# Designing a nanobody against a DUF2141 protein

The target is a DUF2141 domain-containing protein from Luminiphilus syltensis, and the binder is a nanobody.

Target sequence: MANAALSEVEYAIEVNVTGAEPENGQMLISLFNASEDFLVTPLVQTIVPVDEQGNVSSSLGSHPPGYYAIAVVYDINKNGELDTGWFGIPKEEIGVSNNAKGRFGPSKWNDARFLLTDAPVKMEIQLAKAVP

Starting nanobody: QVQLQESGGGLVQPGGSLRLSCAASGSTSTPNRMGWYRQVPGKERELVATITKGGTTYFADSARGRFTISRGNAKNTVYLQMNNLKPEDTAVYYCWSWVIFSLSGQTWGQGTQVTVSS

The predicted pose of the binder on its target:
């Protein structure tokens, strides 16, 4: 019998964000792996400038199988000071995986989560402030 | 404002073990996520492990299977048990916490040196 130390198999998580103003501001992209920390304390966070089409693409690294969620905040003035959650940030500046924005409150983990199992995942997130 | 104090670093032989501790102090509530990063001179800090208030853990590939992480929420402490240490684990280990939900909400300790050599 093979006596192998198990290598942790990891799969890439990538995100595309659309709907920002072209060449204006930056996108704060956060990856979460726990319900209690969703929209509070990310596992991974990165900042990516908005491109000439009003889009951002980013890798969030490779991770073991499990549930994850992505939230993005469009930081137009690049000041980096943001509250998390449903108040203090206009909903049109927030995007979540599965486009699971809450109507009258913060997005919920169960609606935003996706399962990473045996292949890379690419999440598409549309901001409500699409270009006119 | 939260302050983080690490302890438990030191010199250890390859294959040995160390336990790092970190205590959070200040006027804030229990941190939502605590953990450890490490840095080799000339390189960026890299994630080692995190643990949420509810006990959900995450480990970087380099730590998975060899390290464990735990926390004491009542005293705002986090522990990293490092087993089967290798020379490539030599680094400054930083306690890390995210206590407030903003881009500036991360708090870092001053670091503790871990050296793995014969």
């Amino acid at each position: 019998m093979a006596n192998a130390a198990l290598s942790e198999v990891e799969y890439a998580i990538e995100v595309n964000v659309t709907g920002a103003e072209p060449e204006n501001g930056q996108m704060l992209i956060s990856l979460f792996n726990a319900s209690e920390d969703f929209l509070v304390t990310p596992l991974v966070q990165t900042i990516v400038p908005v491109d000439e089409q009003g889009n951002v693409s980013s890798s969030l690294g490779s991770h073991p199988p499990g549930y994850y969620a992505i939230a993005v905040v469009y930081d137009i003035n690049k000041n980096g000071e943001l509250d998390t959650g449903w108040f203090g940030i206009p909903k049109e500046e927030i995007g979540v995986s599965n486009n699971a924005k809450g109507r009258f409150g913060p997005s919920k983990w169960n609606d935003a989560r996706f399962l990473l199992t045996d292949a890379p995942v690419k999440m598409e997130i549309q901001l409500a402030k699409a270009v006119p | 404002q939260v302050q983080l104090q690490e302890s438990g670093g030191g010199l250890v032989q390859p294959g040995g073990s160390l336990r790092l501790s970190c205590a959070a102090s200040g006027s804030t509530s229990t941190p939502n996520r605590m953990g450890w990063y490490r840095q080799v001179p000339g390189k960026e800090r890299e994630l080692v492990a995190t643990i949420t208030k509810g006990g959900t853990t995450y480990f970087a590939d380099s730590a998975r299977g060899r390290f464990t992480i735990s926390r004491g929420n009542a005293k705002n402490t986090v522990y990293l048990q490092m087993n089967n240490l290798k020379p490539e684990d030599t680094a400054v280990y930083y306690c890390w916490s995210w206590v407030i939900f903003s881009l500036s909400g991360q708090t870092w300790g001053q670091g503790t040196q871990v050296t793995v050599s014969s």

Both chains are numbered sequentially, with no antibody numbering scheme. The site includes the target's acidic Glu36 and Asp37, a largely nonpolar stretch from Val40 to Leu43, and a neighboring patch at His63 and Pro64. The binder's CDR3 loop also reaches target Leu28 and Leu82. All structures here, and all judgments of whether binding strengthens, weakens or holds, come from computation rather than experiment.

## The Pro42 surface and the CDR2 contacts

Round 1 makes the substitution W98Y in the starting design, whose CDR3 Trp98 rests on target Thr41, Pro42 and Gln45. With W98Y, predicted binding comes out weaker than for the running best. The variant has no reliable pose, so its contacts are unknown, though in this setting the smaller ring may cover the surface less well.

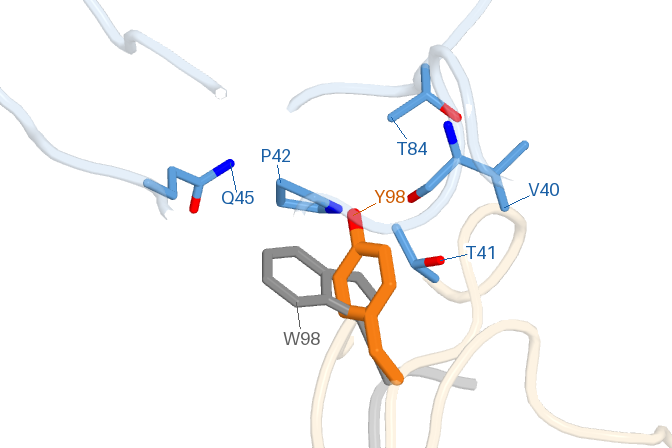
W98Y overlaid on the earlier pose near target Thr41, Pro42 and Gln45, with the old side chain gray, the new one orange and target residues blue. Dashes in these pictures mark polar contacts in a single prediction; a bond that most other predictions lack is treated as absent in the text.

Round 2 pairs Y58S with S102G. Binder Tyr58 lies against target Leu43, His63 and Pro64 and hydrogen-bonds to His63, while Ser102 only grazes target Leu82. Predicted binding drops, and no dependable pose emerges. Losing the ring is a plausible cause, but glycine could also loosen CDR3.

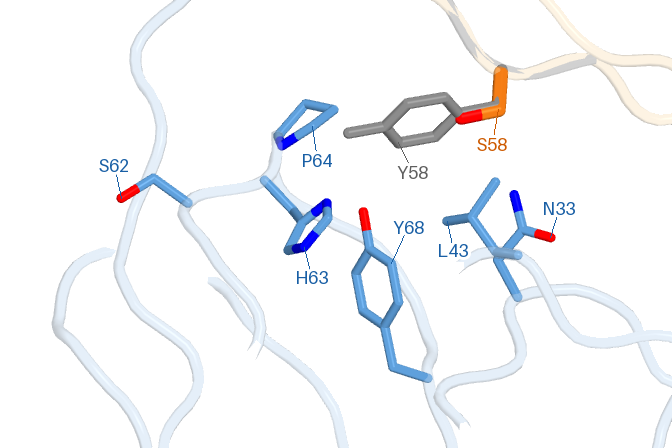
Y58S overlaid on the earlier pose, with target Leu43, His63 and Pro64.

Round 3 tries T52K. Binder Thr52 sits against target Glu36 and Asp37 and hydrogen-bonds to Glu36. As a variant of the running best, T52K is predicted to be a weaker binder. Its placement is uncertain, which leaves unexplained why a positive charge beside two acids does not help here.

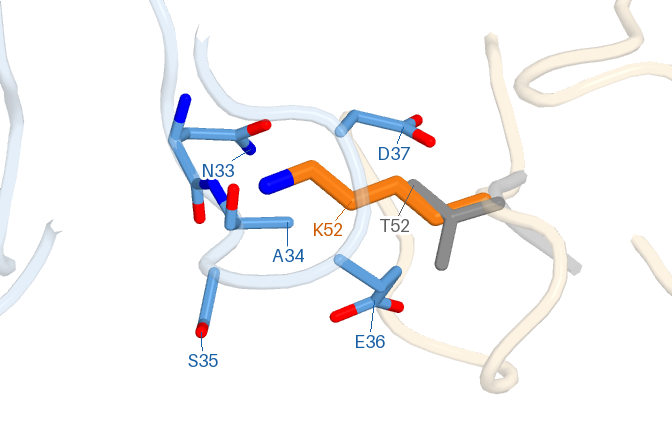
T52K overlaid on the earlier pose, with target Glu36 and Asp37.

Round 4 combines T56V and I100T. Binder Thr56 touches target Ala34, and Ile100 has no consistent contact. Together they improve predicted binding, and the variant becomes the running best. Val56 still touches Ala34, and Thr100 makes no lasting contact. Elsewhere, binder Arg64 gains a hydrogen bond to the backbone of target Ser7, and binder Leu103 reaches target Gln45. Valine may suit the nonpolar alanine, but neither substitution is isolated.

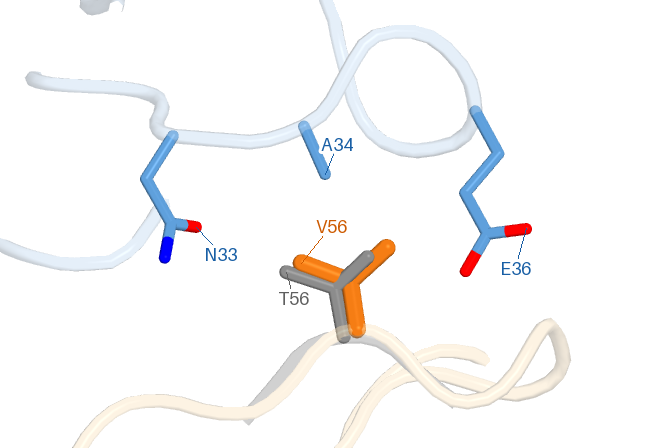
T56V with target Asn33, Ala34 and Glu36.

## CDR3 and the stretch around Val40

Round 5 brings together N32S, W98Y and S104A. Binder Asn32 lies on target Val40 and Thr41, Trp98 covers target Thr41, Pro42 and Gln45, and Ser104 has no regular partner. Swapping in all three is expected to leave a much weaker binder, with no trustworthy pose. Shrinking both residues that meet Thr41 may be costly in this background.

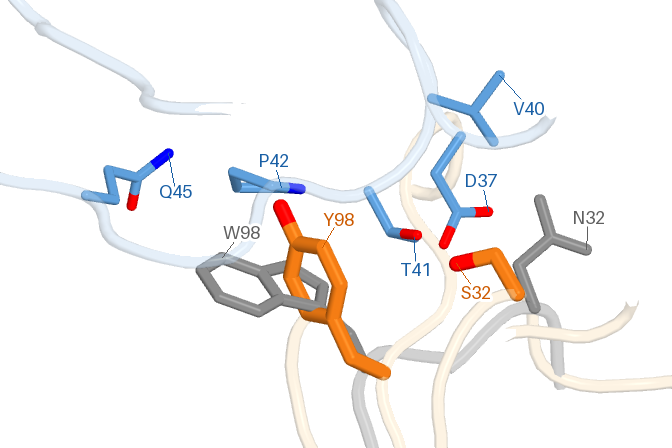
W98Y and N32S overlaid on the earlier pose, with target Val40, Thr41, Pro42 and Gln45.

Round 6 tests F101Q with S102Y. Binder Phe101 leans on target Val40, and Ser102 brushes target Gly80 and Leu82. With this pair, modelled binding comes out far weaker than for the running best. The pose is unresolved. Giving up a nonpolar contact at Val40 may matter in this arrangement of the loop, though the two effects cannot be separated.

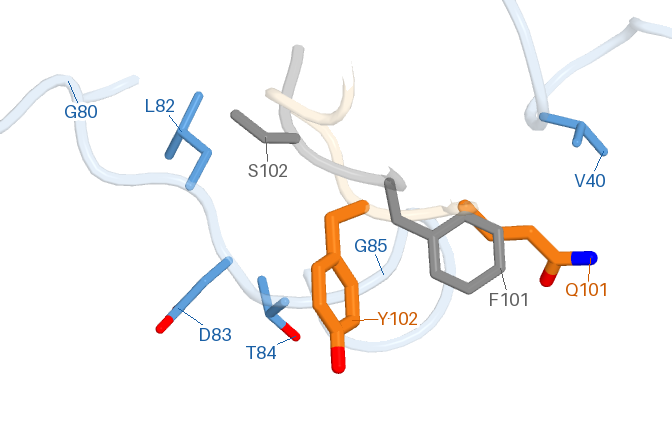
F101Q and S102Y with target Val40, Gly80 and Leu82.

Round 7 introduces T52K, W98Y and V99N. Binder Thr52 hydrogen-bonds to target Glu36 and touches Asp37, Trp98 lies on target Thr41, Pro42 and Gln45, and Val99 makes no stable contact. Predicted binding rises, giving a new running best.

The pose shifts. Lys52 forms salt bridges with both acids, Tyr98 keeps Thr41 and Pro42, and Asn99 has no steady partner. The framework joins in: binder Tyr37 hydrogen-bonds to the backbone of target Leu43, binder Leu47 rests on that leucine, and binder Glu44 bonds to target Ser59. Some contacts go, including the hydrogen bond from binder Arg33 to target Asn33. T52K and W98Y each lowered predicted binding alone, so their value appears to depend on each other, on V99N or on the round 4 substitutions.

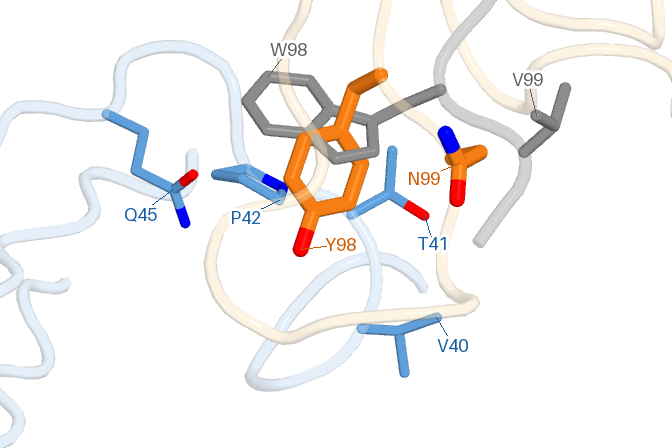
W98Y and V99N with target Val40, Thr41, Pro42 and Gln45.

## The Leu82 loop, the acidic pair and His63

Round 8 tries S102Y alone. Binder Ser102 now hydrogen-bonds to the backbone of target Leu82. As a variant of the running best, S102Y is predicted to bind about equally well, and it is not carried forward. Tyr102 trades that bond for contact with target Asp83, while binder Leu103 gains target Leu28 and loses Gly85. The gains and losses seem to cancel.

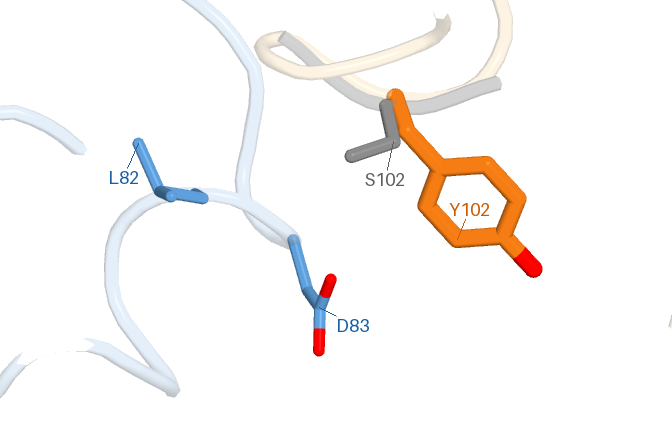
S102Y with target Leu82 and Asp83.

Round 9 makes R33K, K52H and T100V. Binder Arg33 forms a salt bridge with target Asp37, bonds to the Pro42 backbone and touches Leu43. Binder Lys52 pairs with both acids, and Thr100 now rests on target Val40. The set severely impairs predicted binding, and no credible pose remains. Lysine lacks arginine's spread of hydrogen-bond donors and histidine is mostly uncharged, so the hold on the acids probably suffers.

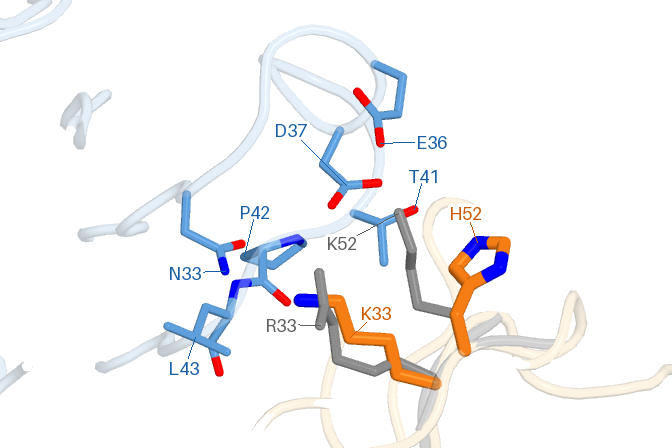
R33K and K52H overlaid on the earlier pose, with target Glu36, Asp37, Pro42 and Leu43.

Round 10 tests Y58Q. Binder Tyr58 covers target Leu43 and Pro64 and hydrogen-bonds to His63. Swapping in glutamine is predicted to leave a far weaker binder, whose position is unclear. Glutamine can form hydrogen bonds, but probably cannot match tyrosine's reach and broad face against leucine and proline.

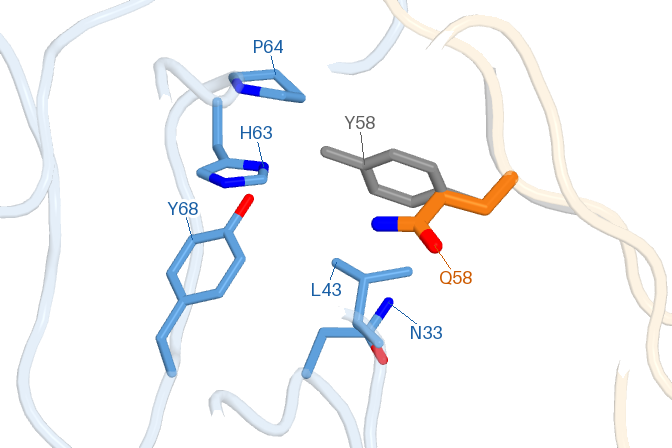
Y58Q overlaid on the earlier pose, with target Leu43, His63 and Pro64.

Round 11 makes S104A alone, where binder Ser104 touches target Leu82. With S104A, computed binding comes out stronger, and this becomes the running best. Ala104 settles against target Leu28, although the bond between binder Glu44 and target Ser59 disappears. A methyl group likely suits these leucines better than a hydroxyl, which is costly to bury without a partner.

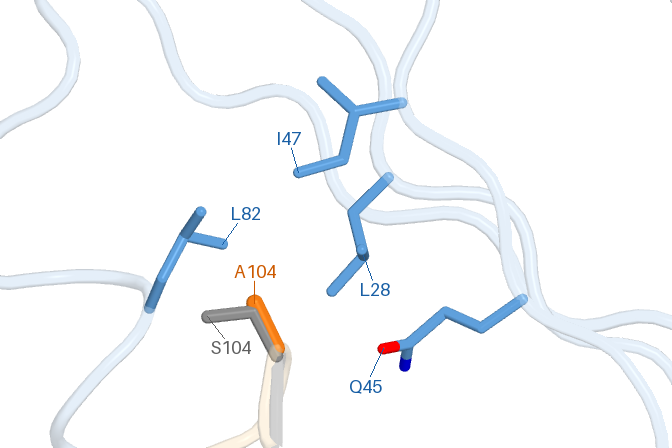
S104A with target Leu28, Gln45, Ile47 and Leu82.

Round 12 combines Y98H, S102R and L103T. Binder Tyr98 lies on target Thr41 and Pro42, and Ser102 bonds to the target's Leu82 backbone. Binder Leu103 nestles among target Leu82, Gly85, Trp86 and Ile89, while its backbone hydrogen-bonds to Gln45 and Leu82. Predicted binding drops sharply.

His98 gains a hydrogen bond to target Gln45 and Arg102 pairs backbones with Leu82, but Thr103 touches only target Glu81. Binder Tyr37 and Thr100 also lose their contacts. The new polar bonds apparently cannot replace the leucine's packing, though the substitutions are not tested separately.

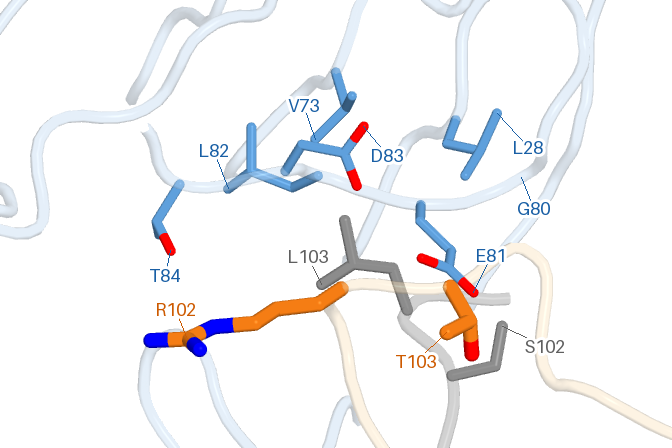
L103T and S102R with target Glu81, Leu82 and Asp83.

Round 13 tries Y58H, again replacing the binder tyrosine that spans target Leu43, His63 and Pro64. As a variant of the running best, Y58H is predicted to be a much weaker binder, and it has no secure pose. A ring alone seems insufficient: histidine is shorter and more polar, and may be unable to pack and reach His63 at once.

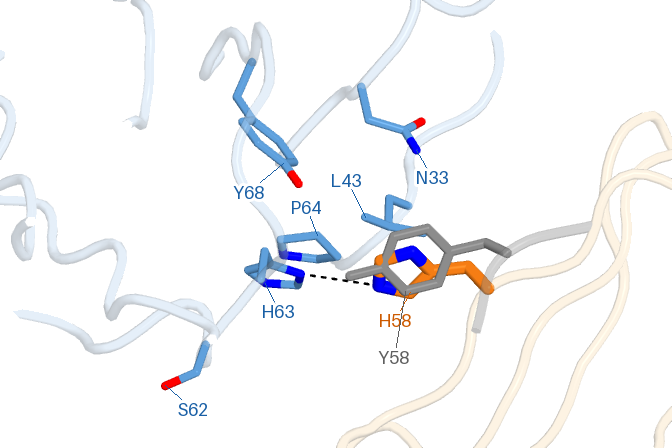
Y58H with target Leu43, His63 and Pro64.

## Thr41 and the hydrophobic patch at Ile89

Round 14 introduces N32L, K52Y and F101Y. Binder Asn32 touches target Thr41, Lys52 bridges target Glu36 and Asp37, and Phe101 no longer has a consistent contact. These substitutions greatly impair modelled binding, leaving the pose undetermined. Removing the positive charge beside the acids is a likely contributor, as in round 9.

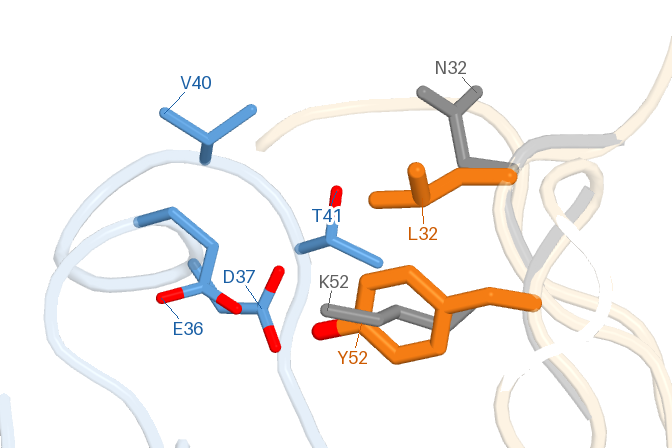
K52Y and N32L overlaid on the earlier pose, with target Glu36, Asp37, Val40 and Thr41.

Round 15 pairs L103R with G105L. Binder Leu103 occupies the patch formed by target Leu82, Gly85, Trp86 and Ile89, and Gly105 skims target Gln45. Swapping in the pair is expected to leave a far weaker binder. Arg103 only grazes target Glu81 and Leu82, Leu105 just reaches Glu81, and binder Ala104 loses target Leu28. A charged side chain probably cannot settle in this nonpolar patch, and replacing glycine may also distort the loop.

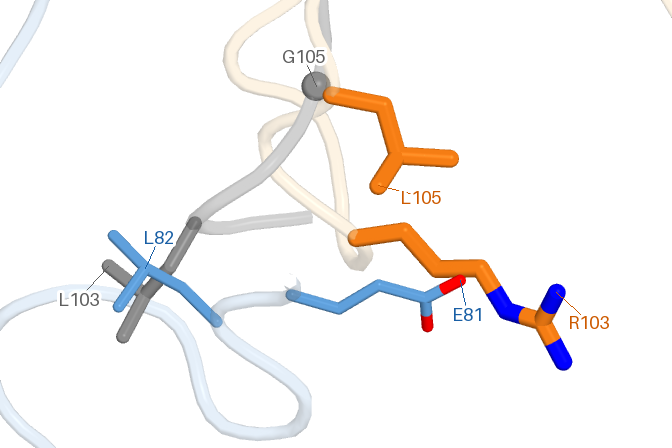
L103R and G105L near target Glu81 and Leu82, with the earlier binder overlaid on the new pose.

Round 16 makes T28I, T100I and Q106E. Binder Thr28 has no lasting contact, Thr100 touches target Val40, and Gln106 lies on target Gln45 and bonds to its backbone. With these, predicted binding comes out far weaker, and no reliable pose is found. Glutamate lacks glutamine's side-chain hydrogen-bond donor and adds charge near an acidic target, but either of the other substitutions could contribute.

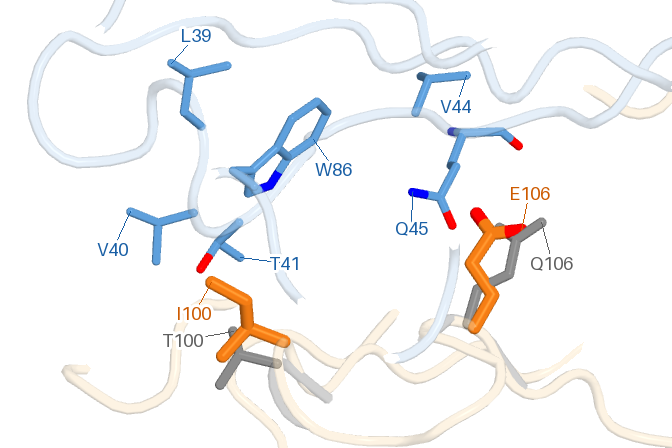
T100I and Q106E overlaid on the earlier pose, with target Val40, Thr41 and Gln45.

Round 17 tests Y58W with L103F. Binder Tyr58 spans target Leu43, His63 and Pro64, and Leu103 sits among target Leu82, Gly85, Trp86 and Ile89. Predicted binding falls steeply, with no convincing pose. Both replacements are larger and largely hydrophobic, which suggests that shape matters at one or both positions.

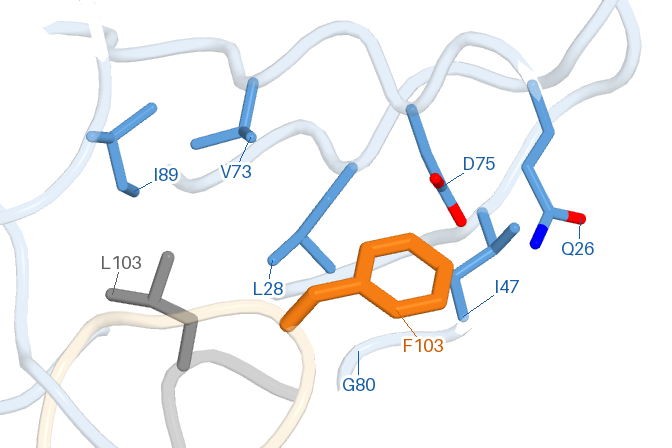
L103F with target Leu28, Ile47, Val73 and Ile89.

Round 18 combines N32S and F101Q. Binder Asn32 touches target Thr41, while Phe101 has no steady partner. The variant is predicted to be a stronger binder and becomes the running best. Ser32 keeps the Thr41 contact and adds a hydrogen bond, and Gln101 lightly meets target Asp83. Binder Arg33 regains its bond to target Asn33 and also touches Thr41.

Both substitutions appeared in unfavorable combinations before the pose shifted. Phe101 has since left Val40, which may make it dispensable, but neither substitution can take sole credit.

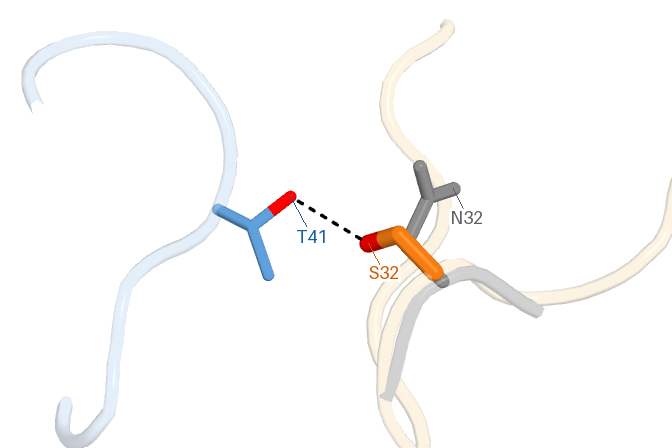
N32S with target Thr41.

## What the target asks of a binder

The best design overall is the round 18 variant, predicted to bind far better than the start, with a confidently modelled interface. It carries N32S, T52K, T56V, W98Y, V99N, I100T, F101Q and S104A.

Final nanobody: QVQLQESGGGLVQPGGSLRLSCAASGSTSTPSRMGWYRQVPGKERELVATIKKGGVTYFADSARGRFTISRGNAKNTVYLQMNNLKPEDTAVYYCWSYNTQSLAGQTWGQGTQVTVSS

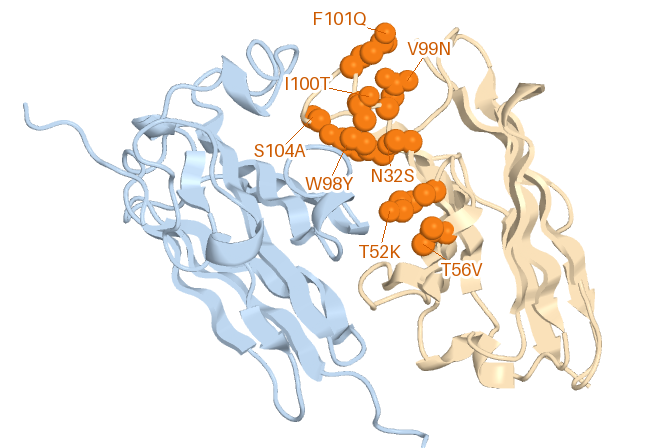
The final complex, with the target pale blue, the binder pale orange and side chains that differ from the start as orange spheres.

The predictions favor positive charge facing target Glu36 and Asp37, supplied by binder Arg33 and, in the shifted pose, Lys52. They favor tyrosine at binder position 58, where it covers target Leu43 and Pro64 and bonds to His63. In CDR3 they favor Leu103 against target Leu82, Trp86 and Ile89, with the small, nonpolar Ala104 beside target Leu28.

Along the target's Val40 to Leu43 stretch, the preferred design uses binder Ser32, Tyr98 and Thr100, supported by framework Tyr37 and Leu47. Their individual contributions are less certain, and binder position 102 tolerates tyrosine as well as serine.

The predictions argue against replacing binder Tyr58, removing the charge from Lys52, or putting polar, charged or bulkier residues at binder position 103, although only Tyr58 among these is replaced on its own. They also caution against dismissing a substitution after a single test, since its value on this surface can change with its neighbors and the pose.